Side-chain variants of a nanobody against a DUF2283 domain-containing protein

A binding site built largely from β-strands, with aliphatic and aromatic side chains lying among charged ones, poses a mixed chemical problem: a binder must cover the nonpolar surface without leaving the neighboring polar groups unpartnered. Here the site belongs to a DUF2283 domain-containing protein from Candidatus Woesearchaeota, and the binder is a nanobody. All structures and binding effects described are computed rather than measured.

Target sequence: MMKITYDKDADAAYIYLAEPSRKSKKTKEVKKHIILDFDEEGILIGVEVLYASKHLPKETLVKAEKLVV

Starting nanobody: QVQLQESGGGLVQPGGSLRLSCAASGFDFRVSAMSWVRQAPGEGREWVSDIGGNGGKTFYADSVKGRFTIARDNVKNTLYLLMDSLKSDDTAVYYCARQTMRNYGGGGDQYLHWGQGTQVTVSS

Predicted structure:
Amino acid sequence: MMKITYDKDADAAYIYLAEPSRKSKKTKEVKKHIILDFDEEGILIGVEVLYASKHLPKETLVKAEKLVV
Amino acid sequence: QVQLQESGGGLVQPGGSLRLSCAASGFDFRVSAMSWVRQAPGEGREWVSDIGGNGGKTFYADSVKGRFTIARDNVKNTLYLLMDSLKSDDTAVYYCARQTMRNYGGGGDQYLHWGQGTQVTVSS
């Protein structure tokens, strides 16, 4: 299931493009506050957005799952 | 340019204590999850601890729970590891690393940035 999580305290969101259990093998900050995760085959499996309240719509963040570790 | 510079390592007797520091620059430290990772000679890297960008949530490997404390100072952009009750098994190079939201809480071994490491040796 694709999902988005949001850590309100850190103002950081994560967009899962594949199952959360899929292993990240390469991670890269492609521009300030945008980080990409790729699996071992080079497939993009997730996107991290820092300062998410400034870079994502509020309705998206309201619908996001609260980050539970 | 990203820099992570560890310090505070050294030689200590079993049962002793050390405080490691990591000075961070070149990225938004306050909002980033941060990690300590260690590597003993001839071994793979072992995750030790994480602290969230909020500064409130901390996670520890079972091997260090109750003995190590991770902390951060977002004003000084500095990450800490307070190490108590040190054992010979704690001997390793300790690295400061920038963690991702995907792996935060011990979920993986991919890190955005790495420090140079500081040696901790526990020996009688």
């Amino acid at each position: 299931m694709m999902k988005i999580t949001y850590d309100k305290d850190a103002d950081a969101a994560y967009i899962y493009l594949a199952e959360p259990s899929r292993k990240s093998k390469k991670t890269k900050e492609v521009k300030k506050h945008i980080i990409l995760d790729f699996d071992e085959e080079g497939i993009l499996i997730g996107v991290e957005v820092l300062y998410a309240s400034k870079h994502l719509p509020k309705e998206t963040l309201v619908k996001a799952e609260k980050l539970v570790v | 340019q990203v820099q992570l510079q560890e310090s505070g390592g050294g030689l200590v007797q079993p049962g002793g204590s050390l405080r490691l520091s990591c000075a961070a620059s070149g990225f938004d430290f306050r909002v980033s999850a941060m990690s300590w990772v260690r590597q003993a000679p001839g071994e793979g890297r072992e995750w030790v601890s994480d602290i969230g960008g909020n500064g409130g949530k901390t996670f520890y490997a079972d091997s260090v729970k109750g003995r190590f404390t991770i902390a951060r100072d977002n004003v000084k952009n500095t990450l800490y590891l307070l190490m108590d009750s040190l054992k010979s098994d704690d001997t390793a190079v300790y690295y400061c690393a920038r963690q991702t939201m995907r792996n935060y809480g011990g979920g993986g071994d991919q890190y955005l940035h790495w420090g140079q490491g500081t040696q901790v040796t526990v020996s009688s």

Residues are numbered sequentially along each chain, not by an antibody scheme. At the start, most contacts come from the binder's third complementarity-determining region (CDR3).

When the first candidate, G53M in CDR2, is modeled, the complex is destabilized relative to the start. The binder's Gly53 only grazes target Ala10, and with methionine there the binder cannot be placed reliably. There may be too little room for a long side chain.

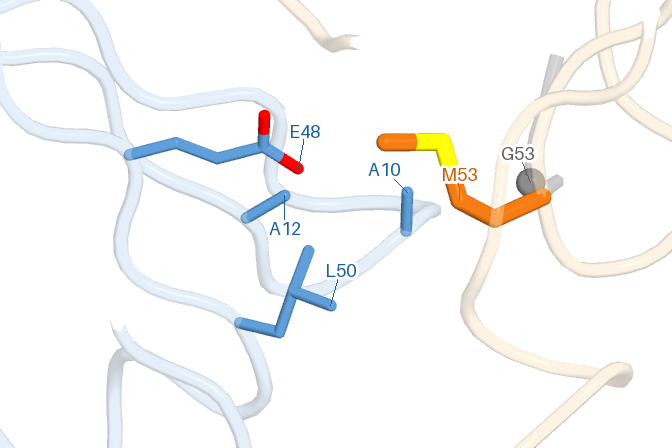
G53M near target Ala10, Ala12, Glu48 and Leu50, with the old side chain in gray, the new one in orange and target residues in blue. These views use one predicted model apiece and draw its polar contacts as dashes; the discussion ignores those that don't recur across predictions.

With K57E, also in CDR2, the nanobody is predicted to bind more loosely than the start. Its Lys57 has no persistent target contact and the variant gives no dependable pose, so contacts do not explain the loss. An added negative charge may be unwelcome near a site rich in carboxylates.

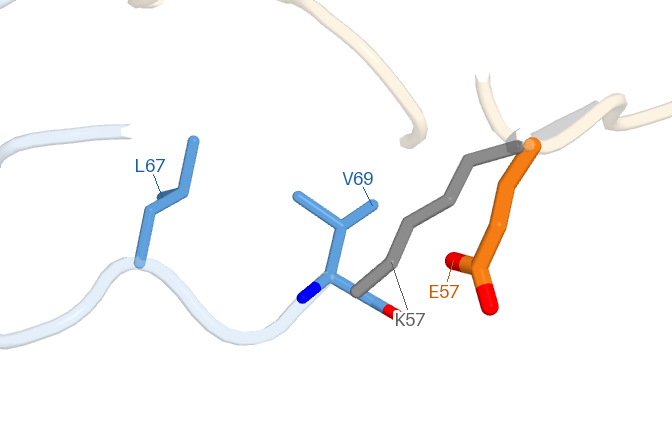
K57E shown with target Leu67 and Val69.

Given Y104F in CDR3, predicted binding rises, and this candidate becomes the best design so far. The binder's Tyr104 brushes target Leu67 and Val69, whereas phenylalanine, lacking the hydroxyl, brushes only Leu67. The benefit may be indirect: binder Asp28 gains a hydrogen bond to target Tyr51, binder Asn54 gains one to the backbone of target Asp9, and binder Lys57 forms a salt bridge with target Asp7.

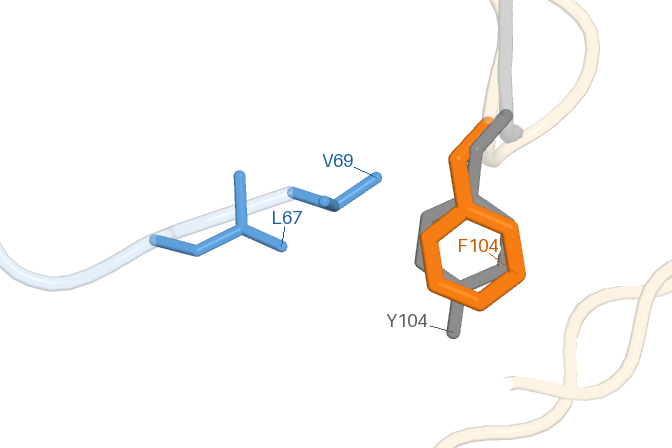
Y104F beside target Leu67 and Val69.

If this design takes on R102Y in CDR3, its engagement with the target is expected to be severely impaired. The binder's Arg102 lies against target Tyr14, Tyr16, Asp37 and Ile45, and hydrogen-bonds to Tyr14 and the target backbone at Glu19, Arg22 and Ile45. The tyrosine variant has no reliable pose, plausibly because one hydroxyl cannot replace the several donors of a guanidinium group.

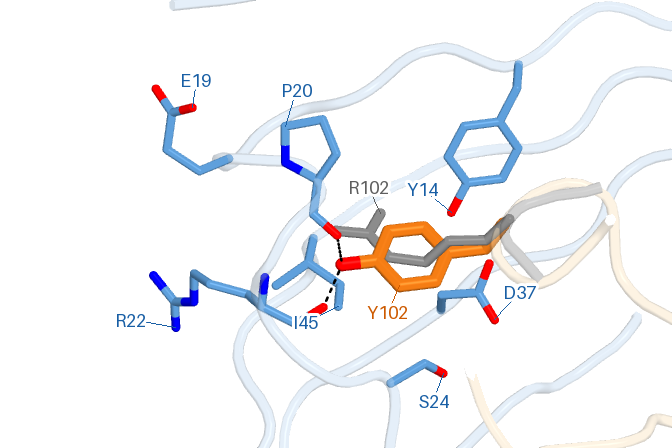
R102Y among target Tyr14, Glu19, Arg22, Asp37 and Ile45.

Modeling V31F in CDR1 stabilizes the complex, and the edit is carried forward with Y104F. The binder's Val31 contacts target Leu50 and Tyr51, while phenylalanine contacts Asp11 and Tyr51, so the larger ring may better span these two target loops. Nearby, binder Asp28 settles against target Lys32 and His33, although both it and binder Arg30 lose hydrogen bonds to Tyr51.

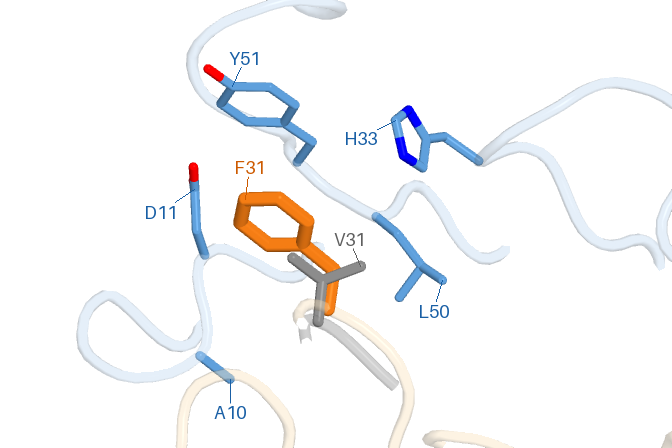
V31F with target Ala10, Asp11, His33, Leu50 and Tyr51.

As for F104L in CDR3, the candidate is predicted to bind much like the best design so far, which keeps its phenylalanine. Neither side chain holds a steady contact with the target. Elsewhere, binder Asn54 gains packing against target Ala10 and the contacts of binder Arg102 shift, with no evident net effect.

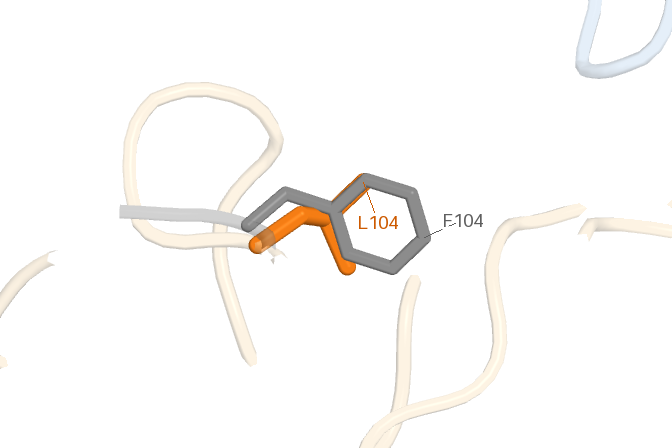
F104L, with no target residue near enough to be drawn.

Computed binding drops sharply with T100A in CDR3. The binder's Thr100 rests on Thr27 in a target strand, and the alanine variant cannot be positioned with confidence. Threonine's branched side chain may fill space or support the loop's shape in a way that a lone methyl cannot.

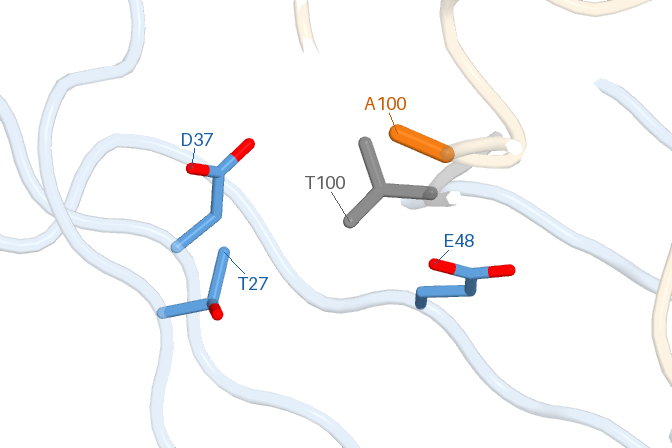
T100A near target Thr27, Asp37 and Glu48.

Should the binder take on D28A in CDR1, its engagement is predicted to be greatly impaired. Its Asp28 sits against target Lys32 and His33 and hydrogen-bonds to the histidine, whereas alanine scarcely reaches either. A carboxylate appears well matched to this loop, which offers a positive charge and a hydrogen-bond partner.

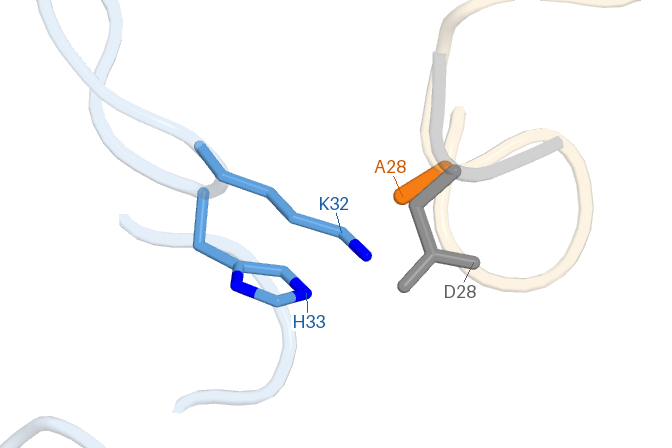
D28A beside target Lys32 and His33.

When A33Y in CDR1 is modeled, the complex is stabilized, and the edit joins V31F/Y104F in the best design so far. The binder's Ala33 makes no lasting contact, but tyrosine hydrogen-bonds to target Asp7 and covers target Ala10 and Ala12. It seems to suit both aspects of this patch, supplying a ring for the methyl groups and a hydroxyl for the acid. Binder Arg102 also gains a hydrogen bond to the backbone of target Pro20.

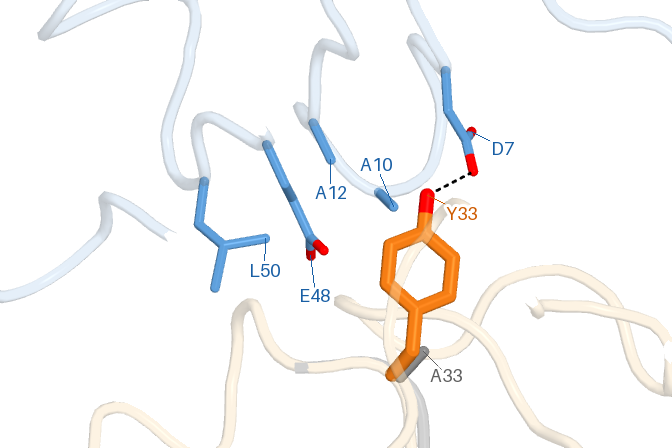
A33Y with target Asp7, Ala10, Ala12, Glu48 and Leu50.

For F104L on this new background, predicted binding is about the same as without it, and the binder's Phe104 stays. Phenylalanine has no steady partner, and leucine only skims target Leu67. Despite some contact changes elsewhere, the position appears peripheral and tolerant of either nonpolar residue.

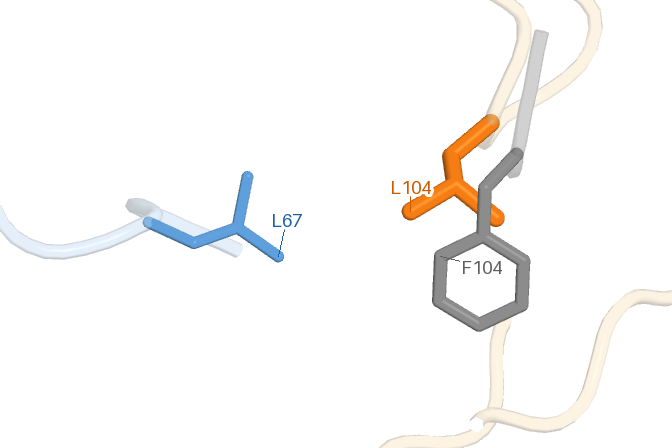
F104L next to target Leu67.

Given L112N in CDR3, predicted binding falls steeply. The binder's Leu112 nestles against target Thr27, Lys28 and Ile35, while asparagine makes only glancing contact with target Glu48. Binder Asn103 picks up contacts with target Tyr16 and Pro20, but the salt bridge from binder Arg98 to target Glu29 disappears, as does some packing by binder Tyr33 and Thr100. Replacing a nonpolar anchor with an amide apparently lets the wider interface shift.

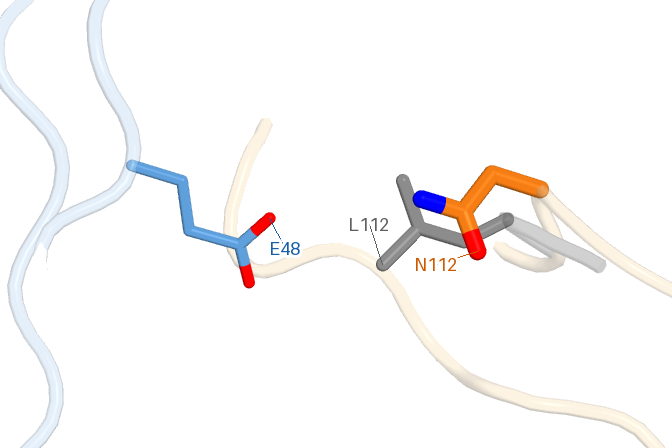
L112N near target Glu48, with the old binder laid onto the new pose.

If the binder adopts F31M in CDR1, its engagement is expected to be impaired. Methionine keeps the phenylalanine's contacts with target Asp11 and Tyr51 and adds Ala10, but binder Asp28 loses its packing against target Lys32. A flexible chain may brace this region less well than a rigid ring, even while touching more residues.

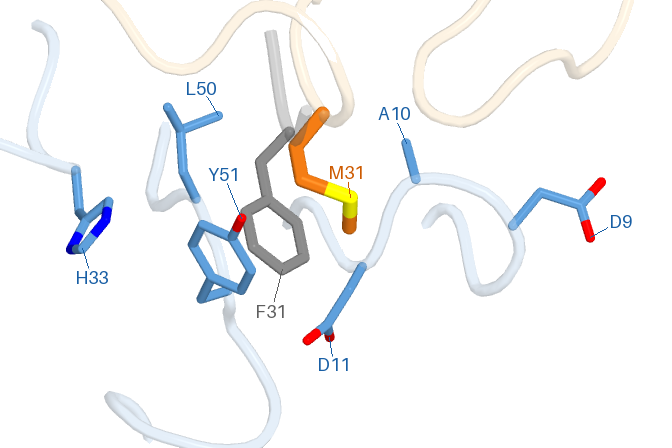
F31M among target Ala10, Asp11, His33, Leu50 and Tyr51.

Modeling L112I in CDR3 leaves the stability of the complex essentially unaffected, and leucine is retained. Isoleucine gives up target Lys28 but still meets Thr27 and Ile35. Set beside the asparagine result, this suggests that nonpolar bulk matters more here than exact branching.

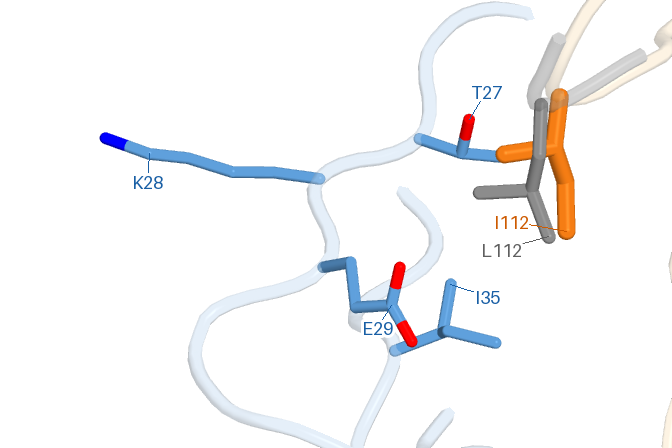
L112I with target Thr27, Lys28, Glu29 and Ile35.

With G53D in CDR2, the candidate is predicted to bind far more loosely. The binder's Gly53 lightly touches target Asp9 and Ala10, and no trustworthy pose emerges with aspartate. Repulsion from the acidic target loop may compound the cost of adding a side chain.

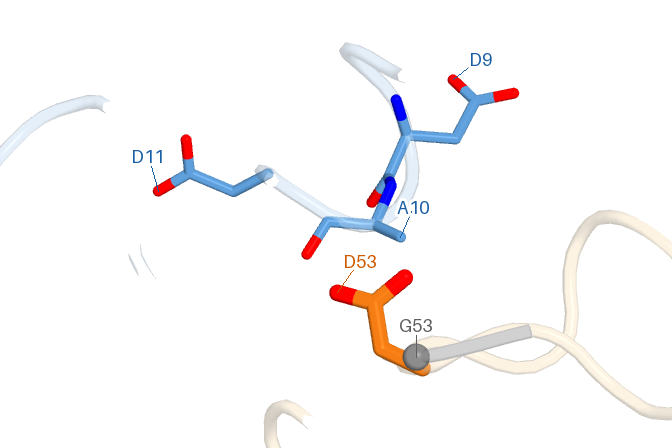
G53D near target Asp9, Ala10 and Asp11, with the variant laid onto the earlier design's pose.

Computed binding drops greatly given F31T in CDR1. Of the phenylalanine's two target partners, threonine keeps Tyr51 and loses Asp11. Binder Asp28 also stops packing against target Lys32, and binder Tyr33 against target Ala10. A small polar residue probably covers too little surface and gives its neighbors less support.

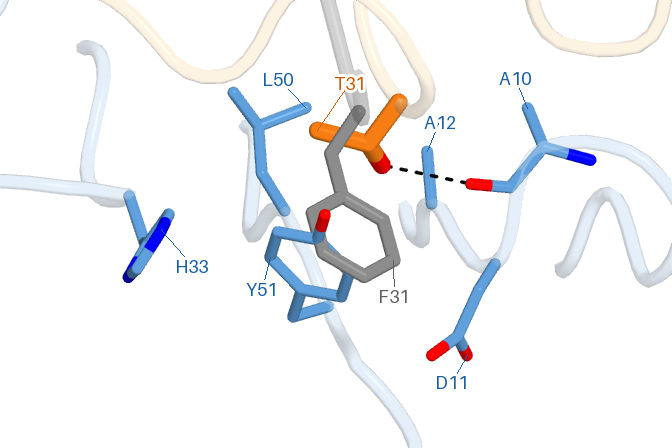
F31T with target Ala10, Asp11, Leu50 and Tyr51.

If the binder takes on M101L in CDR3, its modeled engagement is severely impaired. Both residues lie against target Ala12, Ala13, Tyr14 and Glu48 and hydrogen-bond to Glu48 through their own backbone, so the contacts do not account for the difference. Unbranched methionine may fit a space that the forked leucine fits poorly.

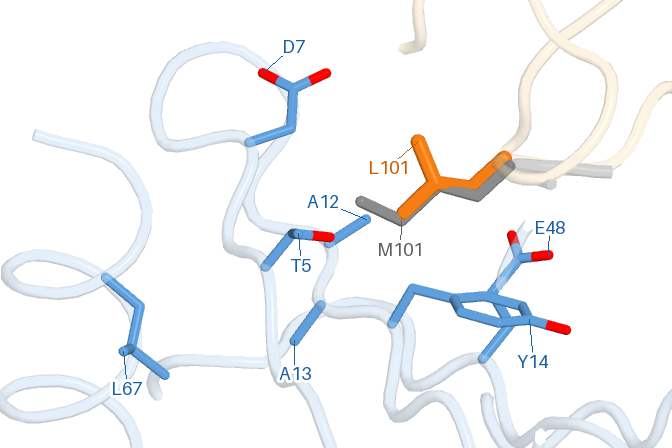
M101L among target Ala12, Ala13, Tyr14 and Glu48.

When R102D in CDR3 is modeled, the complex is strongly destabilized. Arginine hydrogen-bonds to target Tyr14 and the target backbone at Pro20, Arg22 and Ile45, whereas the aspartate variant has no credible placement. Like tyrosine, aspartate presumably cannot supply this network, and it could also repel target Asp37.

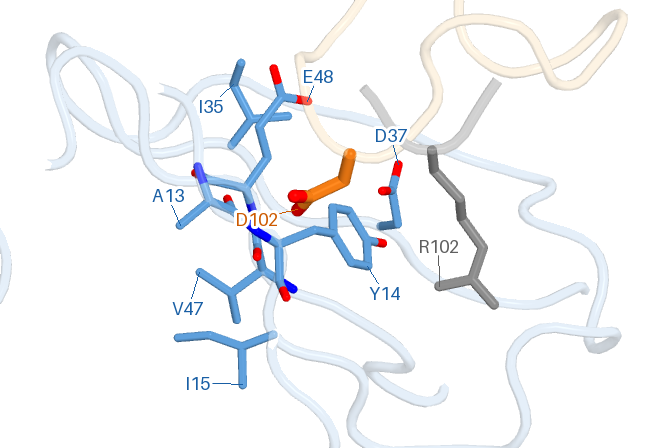
R102D near target Tyr14, Ile35, Asp37 and Glu48, with the variant laid onto the earlier design's pose.

As for G53E in CDR2, the candidate is expected to bind much more loosely. Glycine sits just within reach of target Asp9 and Ala10, and glutamate leaves the pose uncertain. All three replacements here fare worse than glycine, which suggests tight space or a backbone shape that needs glycine, perhaps with an extra penalty for negative charge.

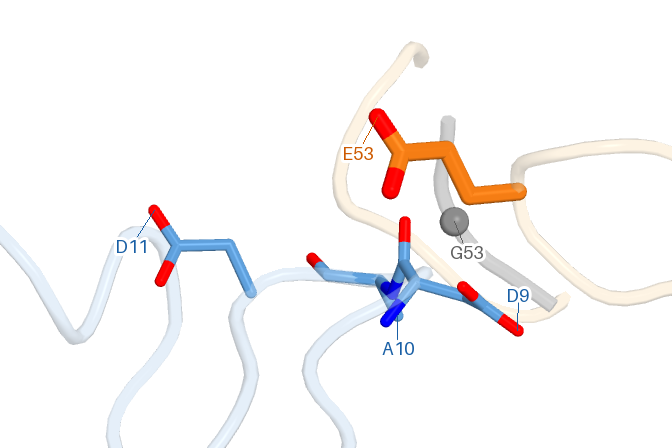
G53E beside target Asp9, Ala10 and Asp11.

The best design overall is V31F/A33Y/Y104F. It is predicted to bind far better than the start, and its interface is modeled with confidence.

Final nanobody: QVQLQESGGGLVQPGGSLRLSCAASGFDFRFSYMSWVRQAPGEGREWVSDIGGNGGKTFYADSVKGRFTIARDNVKNTLYLLMDSLKSDDTAVYYCARQTMRNFGGGGDQYLHWGQGTQVTVSS

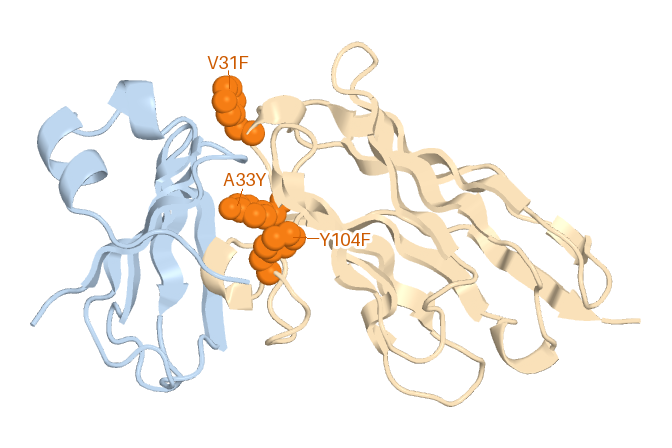
The whole final complex, with the target in pale blue, the binder in pale orange and the side chains of V31F/A33Y/Y104F as orange spheres.

Against this target, the predictions favor a CDR3 with arginine at position 102 for multiple hydrogen bonds, methionine at 101, threonine at 100, and leucine or isoleucine at 112 to cover target Thr27 and Ile35. At binder position 104, phenylalanine does better than tyrosine, and leucine serves about as well as phenylalanine. In CDR1, they favor aspartate at 28 beside target Lys32 and His33, phenylalanine at 31 against target Asp11 and Tyr51, and tyrosine at 33 to reach target Asp7. They disfavor replacing the binder's Gly53, placing acids at 53, 57 or 102, trimming 28 or 100 to alanine, substituting leucine at 101 or tyrosine at 102, and putting small polar side chains at 31 or 112.